Mutating a nanobody against ribosomal protein uS8c

The target is small ribosomal subunit protein uS8c: MVNDTIADMLTGIRNANLAKHKVARVKATKITRCLANVLKEEGLIQNFEEIENNLQNELLISLKYKGKKRQPIITALKRISKPGLRGYANHKELPRVLGGLGIAILSTSSGIMTDQTARHKGCGGEVLCYIW

The starting binder is a nanobody, numbered sequentially along its chain: EVKLVESGGGLVQPGGSLRLSCAASGGTLSNVDVGWYRQTPGKQRDLVADIYDDGGTNYGDSVKGRFTISRDNTKNTVYLQMNSLKPEDTAVYYCARASDGVMVFGGDGYDYWGQGTQVTVSS

Predicted complex (target, then binder):
């Protein structure tokens, strides 16, 4: 499921961040590639690349840290849509997370994108999570 | 709403043990991320341990192998078992809880904090 795949990816990123690793390894799927690209475009990760594996390709995600304490760039995430409960918004109803300091991740007919991108394109969709 | 109360702090000799408790009212400590942090005067809060809603744990490097975080859902309580205590473990220890549905990546992601309990390890 999309939400299970996203949760697994974000848990993998969290575990790598907590260990102060330079990279995180997550399953390479259509959804994780799309989410990784959104995270890269938003400056929440440095980069990502796909590597081949016998059974399941992986994404190698280059993590970002800030300050001399090497704090993760991502502070927290709140899931909005999960199995059995879907949260939808049109582009005019999109929330401004933390007064615009955070982002919302949406699944739209045009793909996975941020609230800012969805607002600019005039499309709505299922709100997957907030990240700040 | 959610209030956290730490207990179990005190004075202990080096090599000793203490068990800290974090109790919640106005909310549950099950199915949420919960952490223990500590702070000495003039310094920033340091991670001690996290326990996540899925049961996973994380420990600060200086306490790994000596401290154990655990959760008792029937008592709505999170514990920190501290063994082999050292003078550098002297600090105020804070319990922290995420808001419902929040996955915490670092200490700034916790929304609810207790008032803290003093742990002093004196040689």
């Amino acid at each position: 499921m999309v939400n299970d795949t996203i949760a697994d990816m974000l848990t993998g990123i969290r575990n790598a961040n907590l260990a102060k690793h330079k990279v995180a390894r997550v399953k390479a799927t259509k959804i994780t590639r799309c989410l990784a690209n959104v995270l890269k475009e938003e400056g929440l990760i440095q980069n990502f690349e796909e590597i081949e594996n016998n059974l399941q390709n992986e994404l190698l995600i280059s993590l970002k840290y800030k300050g001399k304490k090497r704090q993760p760039i991502i502070t927290a995430l709140k899931r909005i849509s999960k199995p059995g409960l879907r949260g939808y918004a049109n582009h005019k109803e999109l929330p401004r997370v933390l007064g615009g300091l955070g982002i919302a991740i949406l699944s739209t007919s045009s793909g996975i994108m941020t609230d800012q991108t969805a607002r600019h394109k005039g499309c709505g969709g299922e709100v997957l999570c907030y990240i700040w | 709403e959610v209030k956290l109360v730490e207990s179990g702090g005190g004075l202990v000799q080096p090599g000793g043990s203490l068990r800290l408790s974090c109790a919640a009212s106005g909310g549950t400590l099950s199915n949420v991320d919960v952490g223990w942090y500590r702070q000495t005067p003039g310094k920033q809060r340091d991670l001690v341990a996290d326990i996540y809603d899925d049961g996973g744990t994380n420990y600060g490097d200086s306490v790994k192998g000596r401290f154990t975080i655990s959760r008792d859902n029937t008592k709505n309580t999170v514990y920190l078992q501290m063994n082999s205590l050292k003078p550098e473990d002297t600090a105020v220890y804070y319990c922290a809880r995420a808001s419902d549905g929040v996955m915490v990546f670092g200490g700034d992601g916790y929304d609810y904090w207790g008032q803290g309990t003093q742990v002093t390890v004196s040689s």

Every structure and binding outcome here is computed, not measured.

Trial 1. D100S and G106P alter the binder's CDR3 loop, where D100 grazes target K78 and G106 grazes target T75. With both in place, predicted binding falls sharply, and no reliable pose emerges. Proline may restrict a backbone that needs glycine's freedom, but the two effects cannot be separated. The starting binder remains the working design.

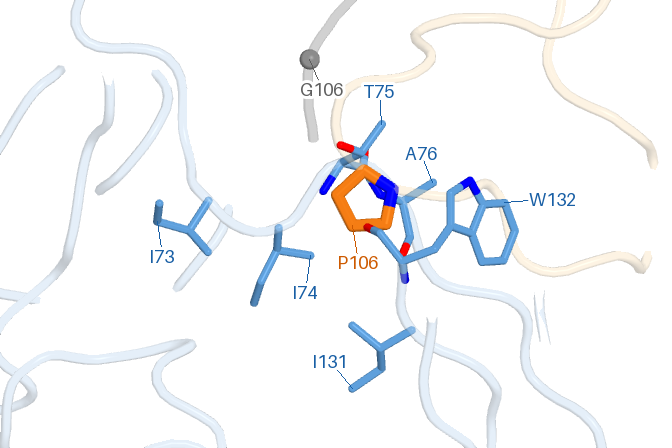
G106P laid onto the earlier pose near target I74, T75 and A76, with the old side chain gray, the new one orange and target residues blue. These views use one predicted model apiece and draw its polar contacts as dashes; some don't hold up in repeat predictions, and the text doesn't count them.

Trial 2. D108Y puts an aromatic ring in place of a CDR3 aspartate that lightly touches target T75. Compared with the working design, it produces looser predicted binding. The variant cannot be placed with confidence, and so faint an original contact does not explain the loss.

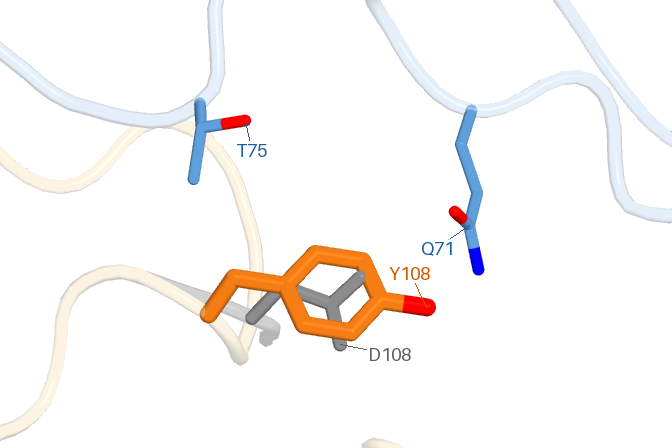
D108Y beside target Q71 and T75.

Trial 3. N58D gives a negative charge to a CDR2 residue that rests against target L18. In predicted binding, it makes the binder far inferior to the working design. No dependable pose results. Since the side chain hardly changes shape, the likely cost is holding a carboxylate against a hydrophobic leucine.

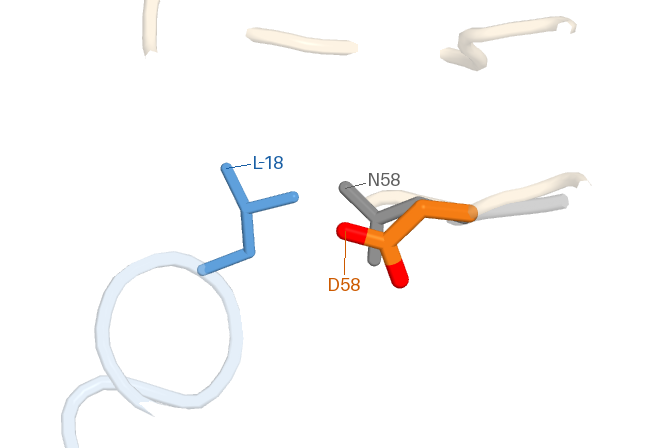
N58D beside target L18.

Trial 4. G109S adds a small polar side chain where CDR3 skims target T75 and A76. The change hurts predicted binding and leaves the pose uncertain. The loop may prefer glycine's flexibility here, though the contacts offer no clear reason.

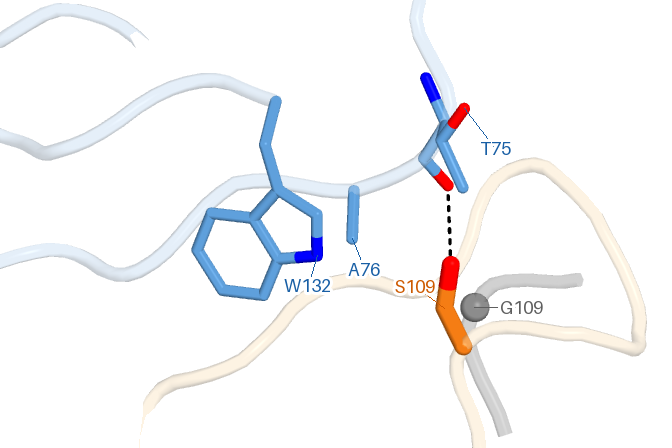
G109S with target T75, A76 and W132.

Trial 5. D33Q and M103Y come together. In CDR1, D33 forms a salt bridge with target R14; in CDR3, M103 lies against target L10, T11 and R14 and shares a backbone hydrogen bond with target L77. The computed binding verdict is strongly unfavorable, with no trustworthy pose. Either the lost charge or the bulkier ring could be responsible.

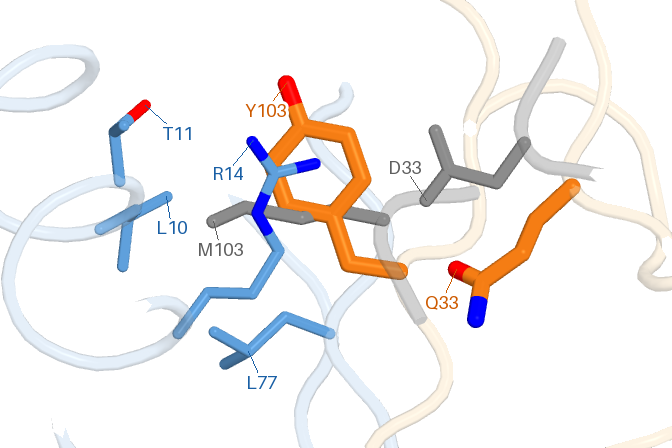
M103Y and D33Q with target L10, T11, R14 and L77.

Trial 6. Y52M replaces a CDR2 ring lying on target R14 and L18, while G107E replaces a CDR3 glycine with no lasting target contact. Predicted target engagement is greatly improved. M52 keeps contact with R14, E107 forms a salt bridge with target K69 and a hydrogen bond with target Q71, and binder M103 now nestles against target L77. The new polar contacts plausibly help, but neither mutation is tested alone. Both enter the working design.

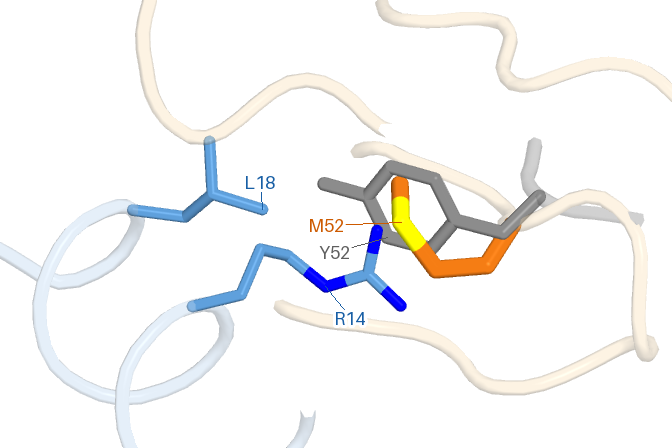
Y52M beside target R14 and L18.

Trial 7. V102W and V104W enlarge two CDR3 valines. V102 leans on target W132, and V104 brushes target R14, L18, T75 and A76. With the tryptophans in place, predicted binding falls steeply, and the pose is unresolved. One or both rings probably crowd a segment that runs close to the target's strand.

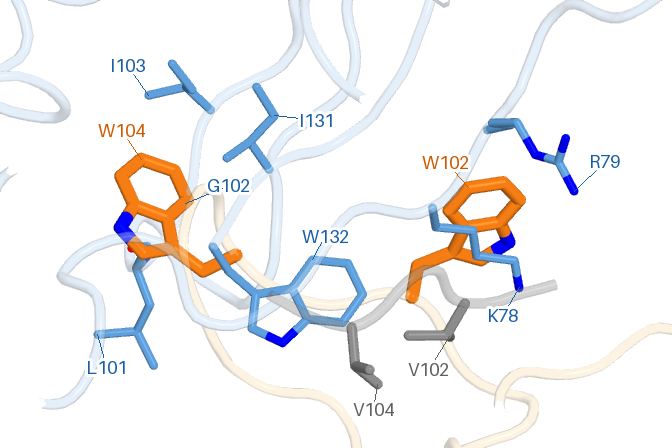
V102W and V104W laid onto the earlier pose near target K78, R79 and W132.

Trial 8. D50E lengthens a CDR2 acid that just reaches target L18. Compared with the working design, it produces looser modelled binding. E50 makes the same marginal contact, so the contacts leave the decline unexplained.

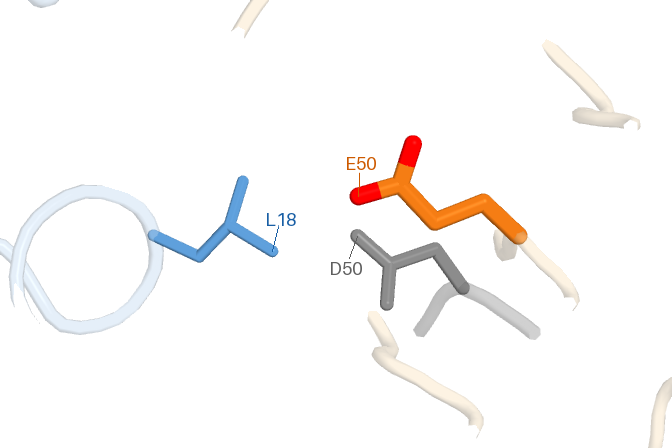
D50E beside target L18.

Trial 9. M103Y and V104F introduce neighboring aromatic rings. M103 sits against target L10, R14 and L77, while V104 makes only glancing contacts around target R14 and T75. The pair is predicted to make the binder far inferior to the working design. No convincing pose appears; crowding is plausible, but cannot be assigned to either ring.

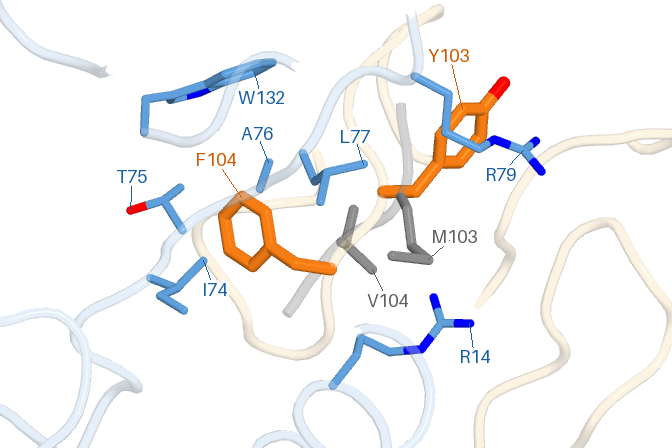
M103Y and V104F laid onto the earlier pose near target R14, T75, A76 and L77.

Trial 10. G101Y replaces a CDR3 glycine that skirts target L77, K78 and R79, and M103F replaces the methionine lying against target L10, R14 and L77. The change badly hurts predicted binding, and the binder has no reliable placement. Added bulk is again a possible cause, at either position.

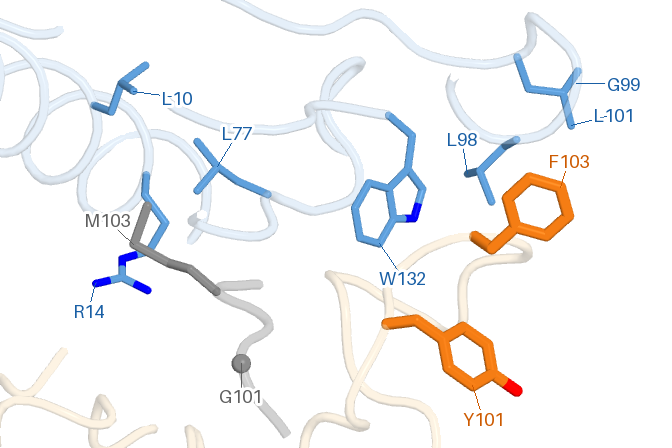
M103F and G101Y laid onto the earlier pose near target L10, R14, L77 and W132.

Trial 11. M52W exchanges the methionine resting on target R14 for tryptophan. The predicted binding verdict is strongly unfavorable, with no credible pose. Both tyrosine and methionine are accommodated here, so the larger fused ring probably exceeds the space beside the target's helix.

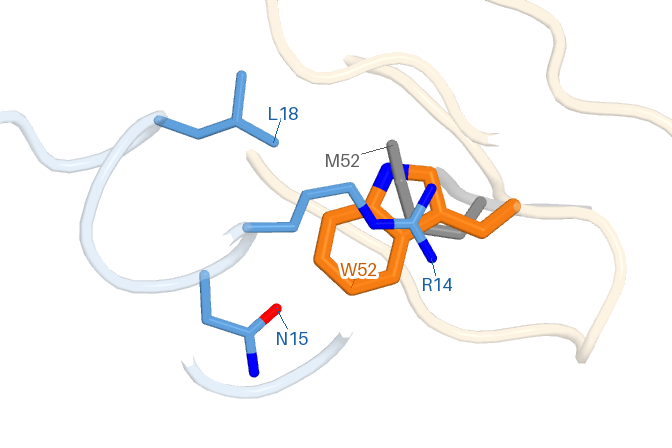
M52W with target R14, N15 and L18.

Trial 12. M103Y accompanies the reversion E107G. M103 contacts target L10, R14 and L77, and E107 engages target K69 and Q71. Predicted target engagement is greatly reduced, and no pose is secure. Disturbed packing and the loss of the glutamate's polar contacts may both contribute.

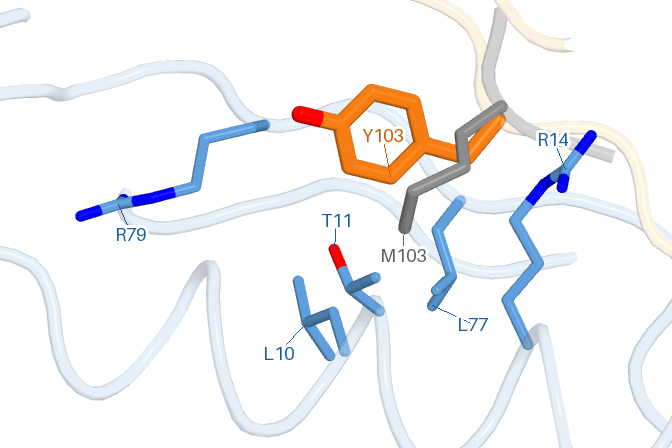
M103Y with target L10, T11, R14, L77 and R79.

Trial 13. D33I removes the acid paired with target R14, while G101E adds one where the binder grazes target L77, K78 and R79. With both in place, predicted binding stays about level. I33 scarcely reaches R14, but E101 makes a backbone hydrogen bond with R79 and a salt bridge with target K82. One ion pair may compensate for the other. Neither mutation is kept.

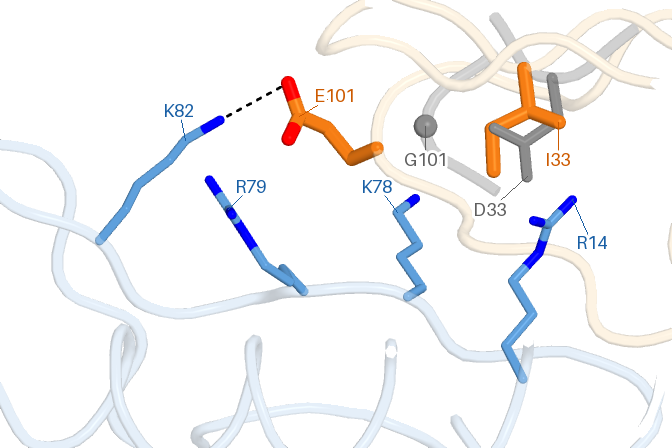
G101E and D33I with target R14, K78, R79 and K82.

Trial 14. M103Y now stands alone, replacing the methionine that fits against target L10, R14 and L77 and bonds to the L77 backbone. It produces much looser predicted binding than the working design, without a dependable pose. This site apparently suits a flexible, nonpolar chain better than a rigid phenol. M103Y could therefore be enough to explain the earlier losses that include it, although its partners may also do harm.

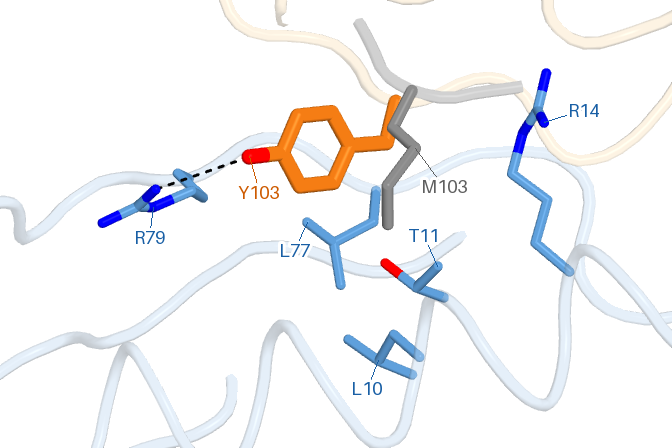
M103Y among target L10, T11, R14, L77 and R79.

Trial 15. N58V replaces an asparagine that, in the working design, touches and hydrogen-bonds to target N15. In predicted binding, it makes the binder far superior. V58 lies against both N15 and target L18. Elsewhere, binder D50 settles against L18, binder M52 reaches target T11, and framework D61 hydrogen-bonds to target H21. Together with N58D, this suggests that the surface around L18 favors a nonpolar partner over a polar or charged one. N58V joins the working design.

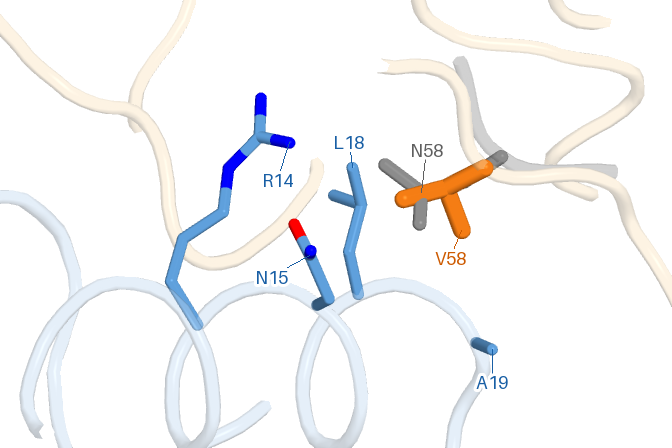
N58V with target R14, N15, L18 and A19.

Trial 16. D33I replaces the salt-bridge partner of target R14, and Y110W enlarges a CDR3 residue that brushes target L18. The change hurts predicted binding. I33 presses against R14 and W110 only grazes it, while binder V58 loses its packing with L18 and binder F105 its packing with target T75. An uncompensated loss of the salt bridge may be the cause, but the tryptophan could also shift the interface.

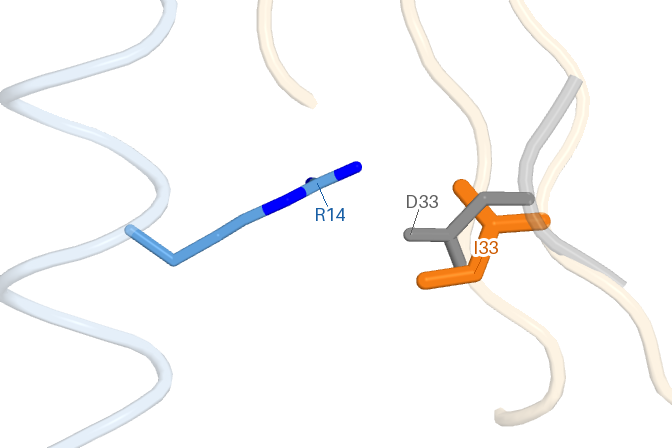
D33I beside target R14.

Trial 17. G101Y, by itself, replaces a glycine whose backbone now hydrogen-bonds to that of target R79. The computed binding verdict is strongly unfavorable. Y101 holds no persistent contact, and binder F105 no longer packs against target T75. Glutamate preserves the backbone bond in trial 13, so the difficulty is probably the bulky ring rather than a strict need for glycine.

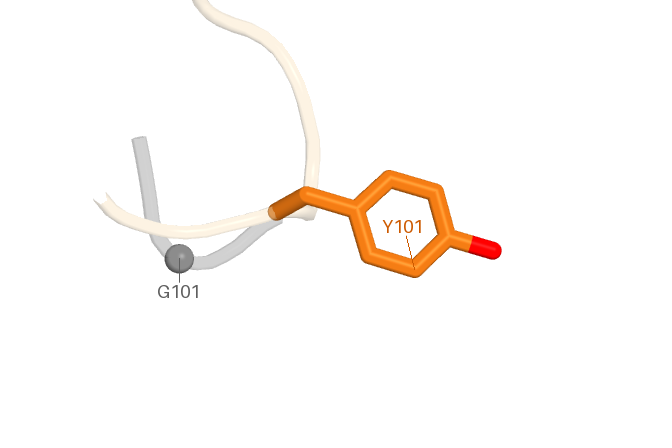
G101Y, with the earlier binder laid onto the new pose.

Trial 18. E107Q removes the charge from a residue whose contact at this stage is a hydrogen bond to target Q71. Predicted target engagement is comparable to that of the working design. Q107 rests against Q71, suggesting that the charge is dispensable in this setting. The mutation is not adopted.

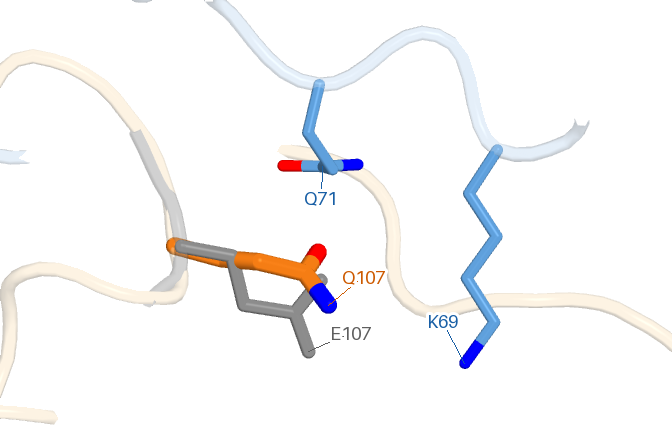
E107Q with target K69 and Q71.

The best design carries Y52M, N58V and G107E. Its interface is modelled with confidence, and it is predicted to bind far better than the starting nanobody.

Its sequence is: EVKLVESGGGLVQPGGSLRLSCAASGGTLSNVDVGWYRQTPGKQRDLVADIMDDGGTVYGDSVKGRFTISRDNTKNTVYLQMNSLKPEDTAVYYCARASDGVMVFGEDGYDYWGQGTQVTVSS

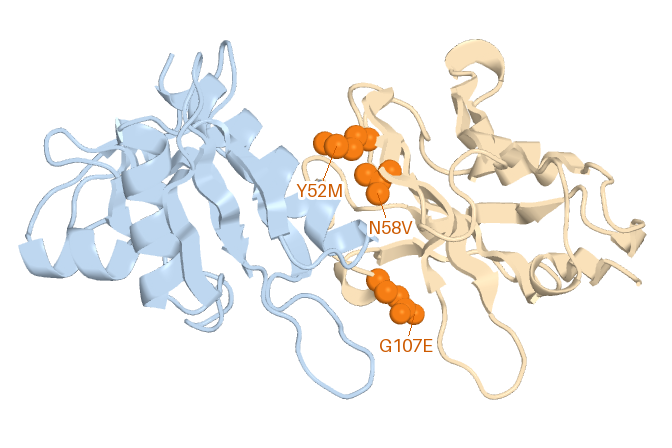
The whole final complex, with the target pale blue, the binder pale orange and the side chains that differ from the start as orange spheres.

The predictions favor a binder whose CDR3 pairs with the target's strand, through backbone hydrogen bonds from G101, M103 and F105 to target R79, L77 and T75, respectively. Nonpolar side chains support this pairing: binder V102 meets target K78 and W132, M103 fits against target R14 and L77, and F105, never mutated here, spans helix and strand. Methionine is strongly preferred to tyrosine at 103, and every variant that adds an aromatic ring within binder positions 101 to 104 fares much worse.

Along the target's helix, the favored design offers acids at binder positions 33 and 50 to target R14, methionine at 52 to target T11 and R14, and a compact hydrophobic valine at 58 to target N15 and L18. Replacing binder D33 is tolerated only alongside G101E in these trials. Toward the edge, binder D53 pairs with target R79, and either glutamate or glutamine at binder position 107 serves beside target Q71. Within the binder, the predictions argue against a negative charge at 58, tryptophan at 52, a longer acid at 50, tyrosine at 108 and serine at 109.